Q: The target is a MoaD/ThiS family protein from a Thorarchaeota archaeon: MRVQVKLYATLREYAAPDNEIGASFEVQLIGNALEDLFKQLGFGMERAKIVMINGGSVVDLSTQLNEDDLVLIFPPVGGGVV

The starting antibody Fv, numbered sequentially along each chain, is: VH: QVQLQHSGGGLEQPGGSLRISCAASGFTVSDYYMSWVRQAPGKGLQWVSTISDDGSHTHYADSVRGRFTVSRDTSKNMVYLQMNSLRVEDTALYYCVKEESDDAFWGQGTLVTVSS VL: DIQMTQSPATLSVSPGETVTLSCRASQSIFFMVAWYRHKAGQAPMILVSGANKRASGAPARFSGSGYGTEFTLTITSLQSEDFAVYYCLQLVEFPFTFGQGTKVEVK

This is the structural model for those sequences.
């Protein structure tokens, strides 16, 4: 399935190589859970403080994604891992 | 205790080069994002550069991109800012910053003066 | 680049007063703002991160709020060390940008 992802601040290191600041990029997701998206992006949930799907906050890695969902991922403030 | 000890500041001519350094103690630089922030005389704070915790990504303000290089030496627990093609507007107090999830720790800064 | 605009530019107040400082972003930064106090001759000190989370070394009299484009820092019972310049900082995207500062000075 296809989802749209926005990575903020330090997490933009994991964005598509040509992704511009403030732009989403497409992920052709293998699987259908938020956990599968983290695996494909190449970083664990410990680097994400907040995840929003279509404007709603989520905390569960088993959350099911749908075609064309917009997923926003925010790091801890300051960019580090606690 | 976390400490950030600055060195390498001084006077340079426009077009010159200078490397400033930040020695960290009380933590390992490769566990954290490290930033440089500067304050020109009579001006506010300006972010300059950030290096990622694993060293694989560097980021620069537009005004310094292509002239400044942030780097580190993890064996010495040091962060560096190599400043080339210096301009008068680069004159500032330069701070090294340890970035954390809900906090940040700043050194006392080192003064760089660029004048002819 | 995201512009951060602080108001007022200067605030003249007496010790013990409660003050509120404002910061506006040119586009949504969600909650990704930090507040700093900078006294002359000292390193800047972080007070608040994530819009409303007090930093570990910050006195309890500091509190932050806001989401999106408008943010505030409130200082209750202002102390002598609080006469300083205050900066907001957006941390949502590079280049990270500070506001121009609010100077809080003794009346």
């Amino acid at each position: 399935m296809r989802v749209q992802v926005k990575l903020y601040a330090t997490l933009r290191e994991y964005a598509a190589p040509d992704n511009e600041i403030g732009a989403s990029f497409e992920v052709q997701l293998i699987g259908n859970a938020l956990e599968d998206l983290f695996k494909q992006l190449g970083f664990g949930m410990e680097r994400a403080k907040i995840v929003m799907i279509n404007g709603g906050s989520v905390v569960d890695l088993s959350t099911q994604l749908n075609e064309d969902d917009l997923v926003l991922i925010f790091p801890p403030v300051g960019g580090g891992v606690v | 205790q976390v400490q950030l000890q600055h060195s390498g500041g001084g006077l340079e001519q426009p077009g010159g080069s200078l490397r400033i350094s930040c020695a960290a103690s009380g933590f390992t630089v490769s566990d954290y994002y490290m930033s440089w922030v500067r304050q020109a005389p009579g001006k506010g704070l300006q972010w300059v550069s950030t290096i990622s915790d694993d060293g694989s990504h560097t980021h620069y303000a537009d005004s310094v991109r292509g002239r400044f290089t942030v780097s580190r030496d993890t064996s010495k627990n040091m962060v560096y800012l190599q400043m080339n093609s210096l301009r008068v507007e680069d004159t500032a107090l330069y701070y090294c910053v340890k970035e954390e999830s809900d906090d940040a720790f700043w050194g006392q800064g080192t003064l760089v003066t660029v004048s002819s | 680049d995201i512009q951060m605009t602080q108001s007022p530019a200067t605030l003249s107040v007496s010790p013990g007063e409660t003050v509120t400082l404002s910061c506006r972003a040119s586009q949504s930064i969600f909650f990704m703002v930090a507040w700093y106090r900078h006294k002359a001759g000292q390193a800047p000190m972080i007070l608040v991160s994530g819009a409303n989370k007090r930093a570990s070394g910050a006195p309890a009299r500091f509190s932050g709020s806001g989401y999106g484009t408008e943010f505030t820092l409130t200082i209750t019972s202002l102390q002598s060390e609080d006469f300083a310049v205050y900066y907001c900082l957006q941390l949502v995207e590079f280049p990270f940008t500070f506001g121009q500062g609010t100077k809080v000075e003794v009346k």

A: Every structure and every shift in binding here comes from prediction, not measurement.

Q: Do heavy S to A at position 52 and heavy E to Q at position 99 improve binding?

A: No, predicted binding is worse. The changes remove a hydroxyl from CDR-H2 and a charge from CDR-H3. Neither design has a reliable pose, so contacts cannot explain the drop. The start remains the incumbent, the best design so far.

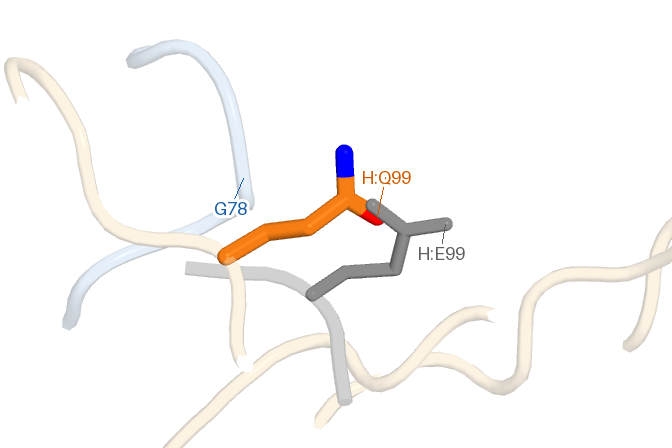
Heavy E to Q at position 99 is shown near target G78, with the old side chain gray, the new one orange and the target blue. Each close-up shows one of several predicted models, with close polar atoms joined by dashes; the description keeps to bonds found in a majority of the models.

Q: Is the variant with heavy Y to Q at position 33, heavy S to W at position 101 and light G to Y at position 50 a downgrade?

A: Yes, a predicted downgrade. CDR-H1 loses an aromatic ring while CDR-H3 and CDR-L2 gain bulky ones. The placement stays uncertain, leaving the cause unclear.

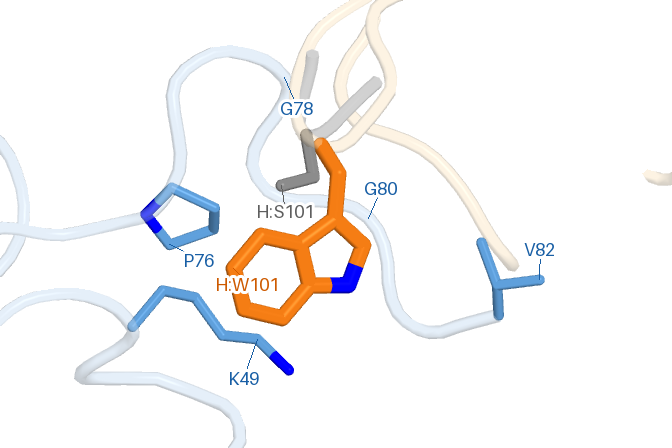
Heavy S to W at position 101 is shown with target K49, P76 and V82, the old binder laid onto the new pose.

Q: Is heavy H to R at position 57 bad news for binding?

A: Yes, predicted binding suffers. CDR-H2 gets a longer, positively charged side chain, but there is no dependable pose to show why that hurts.

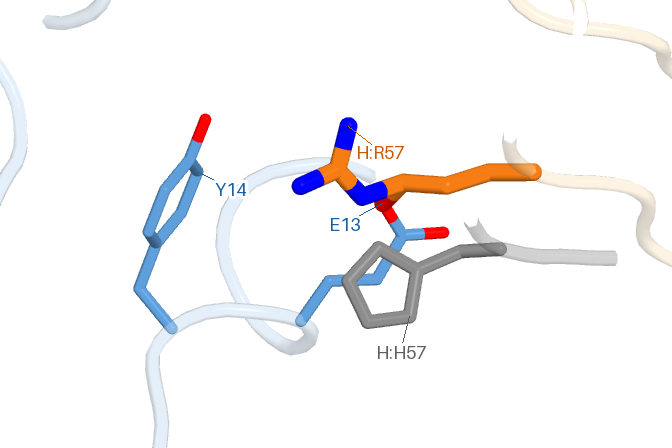
Heavy H to R at position 57 is shown with target E13 and Y14.

Q: How does light V to L at position 92 compare with the incumbent?

A: It probably outperforms it, and becomes the new incumbent. A well-defined pose emerges, with light L92 in CDR-L3 resting against target Y8 and F74 and making a backbone-to-backbone hydrogen bond with target A9. Leucine's extra reach plausibly suits these aromatic strand residues better than valine does.

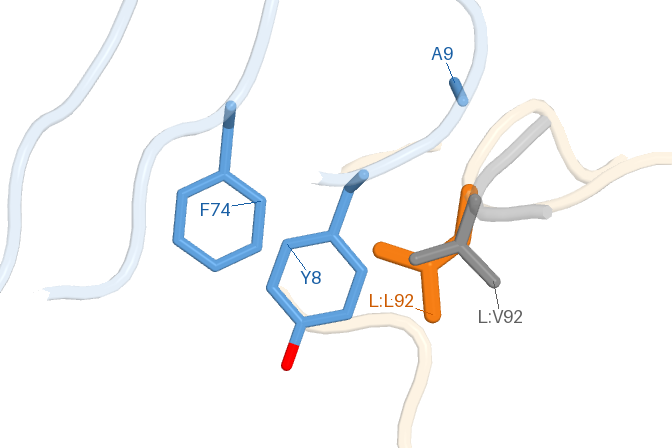
Light V to L at position 92 is shown with target Y8, A9 and F74.

Q: Do heavy Y to L at position 33, heavy H to R at position 57 and light F to M at position 30 weaken the binder?

A: Yes, it is predicted to be far weaker, with no settled pose. In the incumbent, heavy Y33 lies against target T10, E13 and G79 and hydrogen-bonds to E13, which leucine's side chain cannot do. Heavy H57 also touches target E13, and light F30 covers target Y8, L72 and F74. Losing any of these rings could matter.

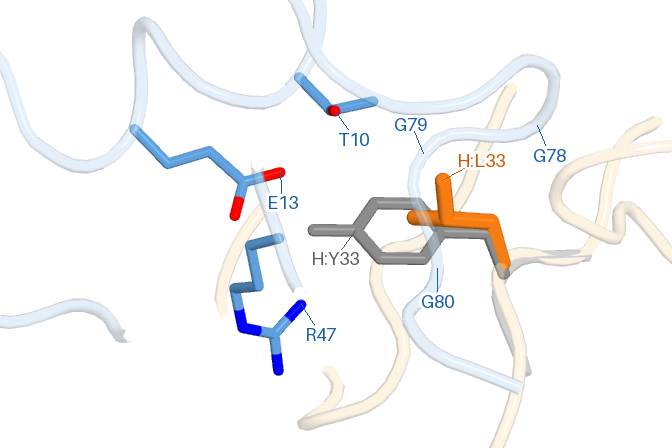
Heavy Y to L at position 33 is shown with target T10, E13 and G79, the variant laid onto the earlier design's pose.

Q: Does binding improve with light S to L at position 49 and light L to W at position 92?

A: No, computed binding is far worse and the pose becomes unreliable. Light S49, a framework residue, sits against target V77, and light L92 against target Y8 and F74. Both replacements are larger, so crowding at either site is plausible.

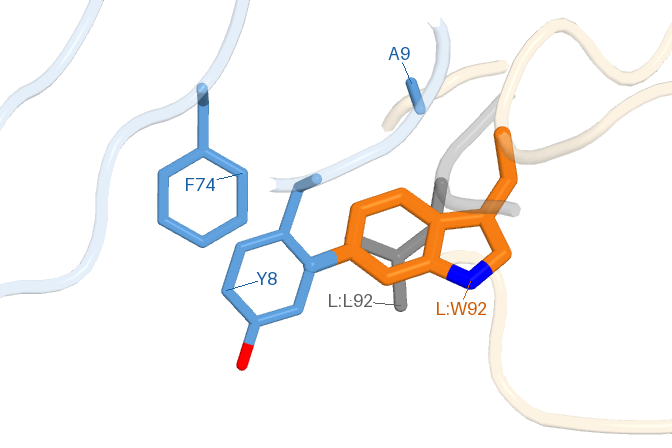
Light L to W at position 92 is shown with target Y8, A9 and F74.

Q: Should heavy D to W at position 102, light F to L at position 30 and light F to I at position 94 count as a downgrade?

A: Yes, a large one in the prediction, leaving no trustworthy pose. Heavy D102 forms a salt bridge with target K49, impossible for tryptophan, and a backbone hydrogen bond with target V77. The smaller light-chain replacements may also offer less surface than F30 gives target Y8, L72 and F74, or F94 gives target A9 and T10. These effects cannot be separated.

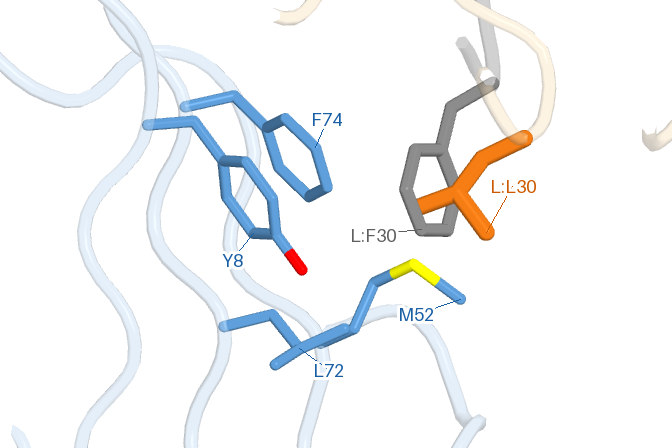
Light F to L at position 30 is shown with target Y8, L72 and F74.

Q: Are light F to D at position 30, light L to D at position 91 and light L to Y at position 92 bad news?

A: Yes, predicted binding suffers badly, and the placement turns uncertain. Aspartates replace the side chains covering target Y8, L72, F74 and V77, and burying charge on such nonpolar surfaces is likely costly. Tyrosine may also be too bulky where light L92 meets target Y8 and F74.

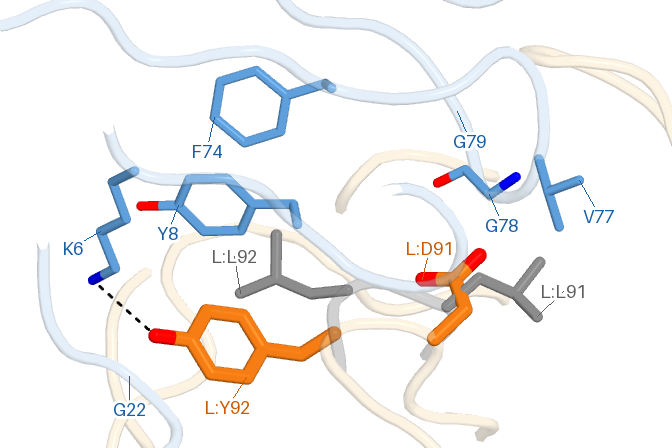
Light L to Y at position 92 and L to D at position 91 are shown with target Y8, F74 and V77.

Q: How do heavy S to D at position 101, light G to T at position 50 and light L to Y at position 91 fare?

A: This variant probably beats the incumbent, and replaces it. Heavy S101 makes a backbone hydrogen bond with target V82, whereas D101 forms a salt bridge with target K49 and lies against P76 and V82. Light position 50 goes from grazing target V77 to grazing K49 and I50, while light Y91 keeps leucine's contact with target V77. Charge pairing is an appealing explanation, though no change is isolated.

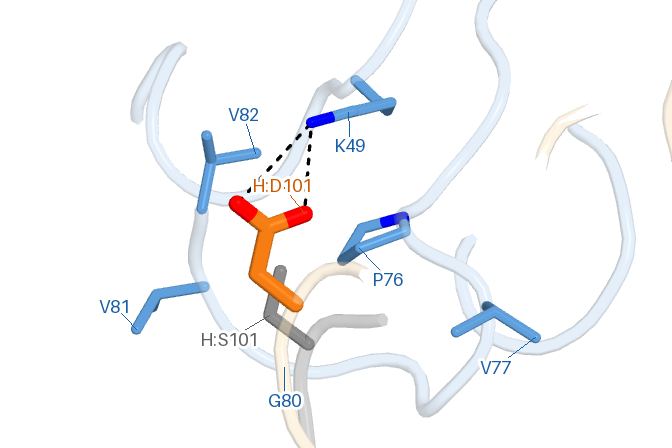
Heavy S to D at position 101 is shown with target K49, P76 and V82.

Q: Is the binder weaker with heavy D to I at position 53 and light E to R at position 93?

A: Yes, far weaker by prediction, with no clear pose. Heavy D53 in CDR-H2 pairs with target R47, a salt bridge isoleucine cannot make. Light E93, which touches target I21, has its charge reversed. Either lost acid could be responsible.

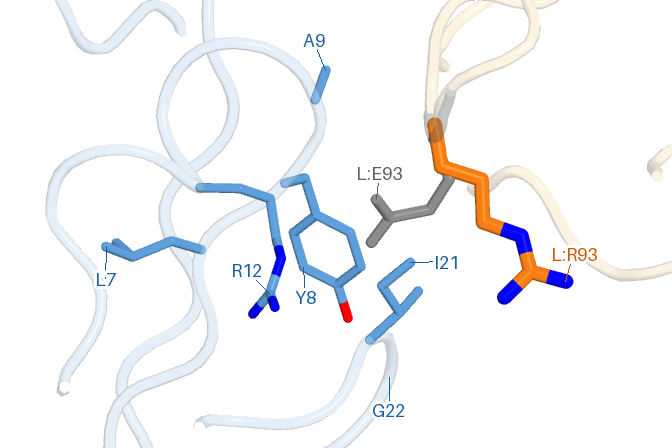
Light E to R at position 93 is shown with target R12 and I21.

Q: Does heavy D to N at position 102 make it bind better?

A: No, it is expected to bind worse. The salt bridge to target K49 becomes a hydrogen bond. Asparagine is almost the same size as aspartate, so this single change suggests that the charge itself matters.

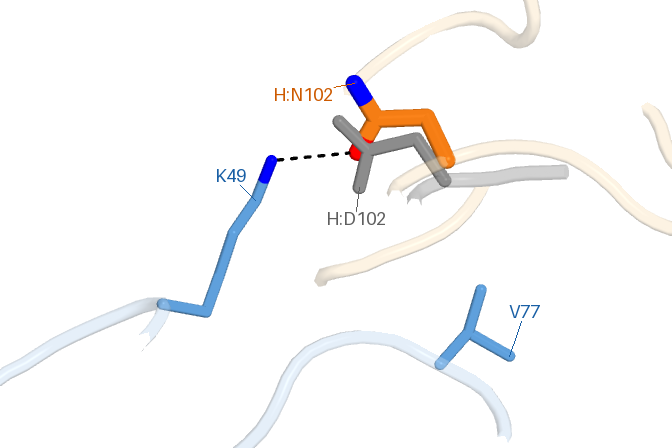
Heavy D to N at position 102 is shown with target K49 and V77.

Q: Is the variant with heavy D to N at position 31 and heavy E to Y at position 99 a downgrade?

A: No, a predicted upgrade, and both changes carry forward. Heavy position 31 has no lasting target contact either way. Heavy E99 touches target G78, while Y99 also reaches V77. A ring plausibly suits this uncharged loop better than an acid, although a contribution from heavy N31 cannot be excluded.

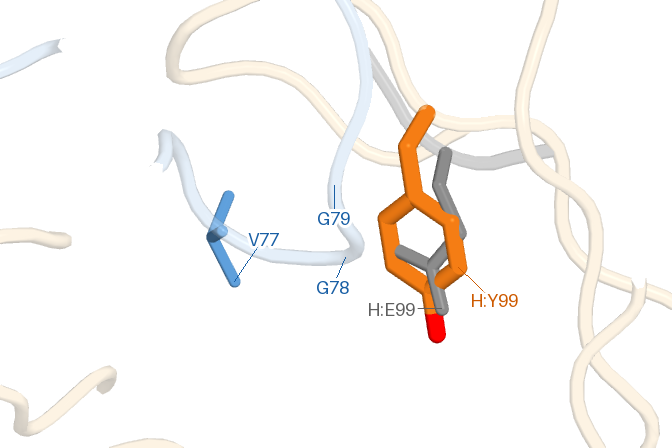
Heavy E to Y at position 99 is shown with target V77, G78 and G79.

Q: Do heavy Y to R at position 33 and light F to Y at position 30 spell trouble?

A: Yes, modelled binding falls sharply. Heavy R33 hydrogen-bonds to target T10 and the G78 backbone, but gives up tyrosine's contacts with E13, G79 and G80. Light Y30 keeps phenylalanine's packing and adds a hydrogen bond to target Y8. Elsewhere, heavy D102 gains packing against target K49, but heavy H59 loses its bond to target E13, and heavy D101 its salt bridge and its contact with target V82. The new bonds apparently do not repay those losses.

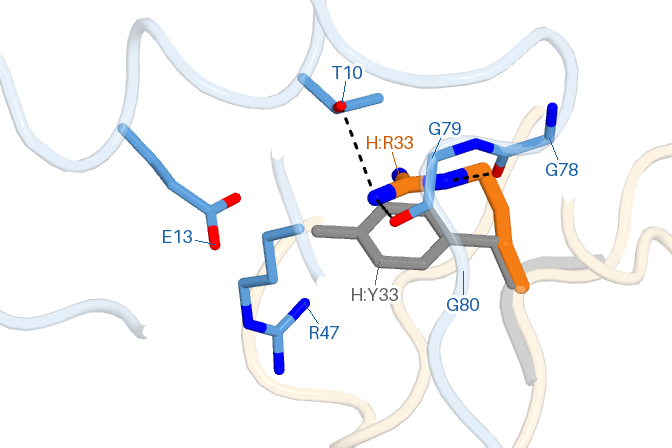
Heavy Y to R at position 33 is shown with target T10, E13 and G78 to G80.

Q: How do heavy Y to S at position 99, heavy D to Y at position 101 and light Y to V at position 91 compare?

A: The variant probably falls far short of the incumbent. Heavy S99 keeps target G78 but loses V77, which light V91 only brushes. Heavy Y101 gains packing and hydrogen bonds around target A48 and K49 but forfeits the salt bridge. Despite new contacts elsewhere, heavy Y33 stops packing against target E13 and G78, and heavy H59 loses its bond to E13. Uncovering target V77 and removing a charge pair may both contribute.

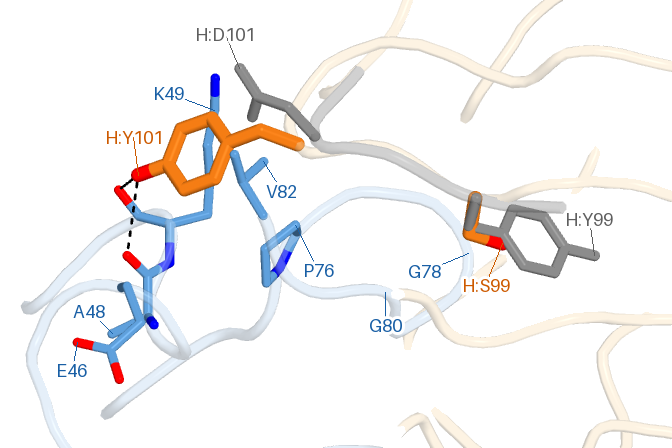
Heavy D to Y at position 101 and Y to S at position 99 are shown with target A48, K49 and G78.

Q: Do heavy T to I at position 50 and light F to D at position 31 weaken binding?

A: Yes, predicted binding is far weaker and the pose is in doubt. Heavy T50 only skims target G78, while light F31 covers target I50, M52 and F74. A charge on that hydrophobic patch is the likelier culprit, though the isoleucine may contribute.

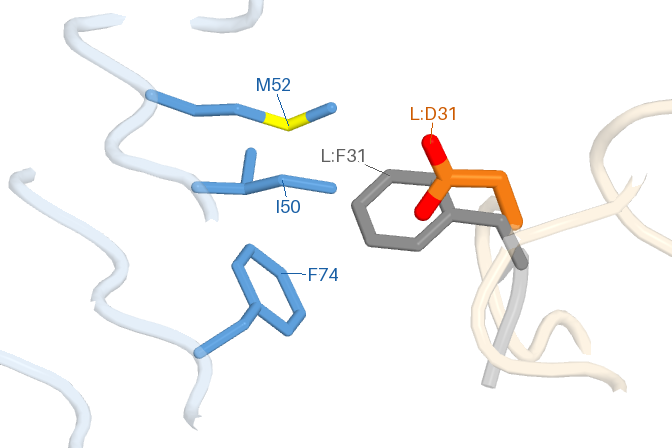
Light F to D at position 31 is shown with target I50, M52 and F74.

Q: Which design is best overall?

A: The incumbent with heavy N31, Y99 and D101 and light T50, Y91 and L92. It is predicted to bind far better than the start, with a well-defined interface: VH: QVQLQHSGGGLEQPGGSLRISCAASGFTVSNYYMSWVRQAPGKGLQWVSTISDDGSHTHYADSVRGRFTVSRDTSKNMVYLQMNSLRVEDTALYYCVKYEDDDAFWGQGTLVTVSS VL: DIQMTQSPATLSVSPGETVTLSCRASQSIFFMVAWYRHKAGQAPMILVSTANKRASGAPARFSGSGYGTEFTLTITSLQSEDFAVYYCLQYLEFPFTFGQGTKVEVK

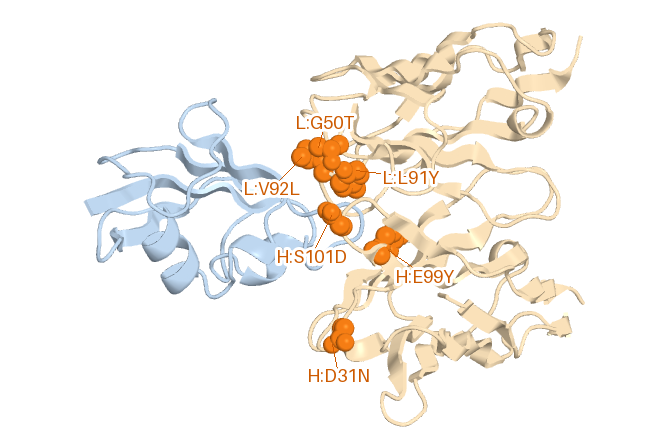
The final complex shows the target in pale blue, the binder in pale orange and the side chains that differ from the start as orange spheres.

Q: What does this target want from a binder?

A: The predictions favor hydrophobic cover for its strands: phenylalanines at light 30 and 31 and leucine at light 92 over target Y8, I50, M52, L72 and F74, with light F94 and F96 beside target A9. They favor tyrosines at light 91 and heavy 99 against target V77, and at heavy 33 along target G78 to G80, where it joins heavy H59 in hydrogen-bonding to target E13. Aspartates at heavy 101 and 102 pair with target K49, and one at heavy 53 with target R47.

They disfavor removing those acids, putting charge on the hydrophobic patch, replacing heavy Y33 or placing a large ring at light 92. Most of this rests on combined changes; only the leucine at light 92 and the acid at heavy 102 have support from a single change with modelled contacts.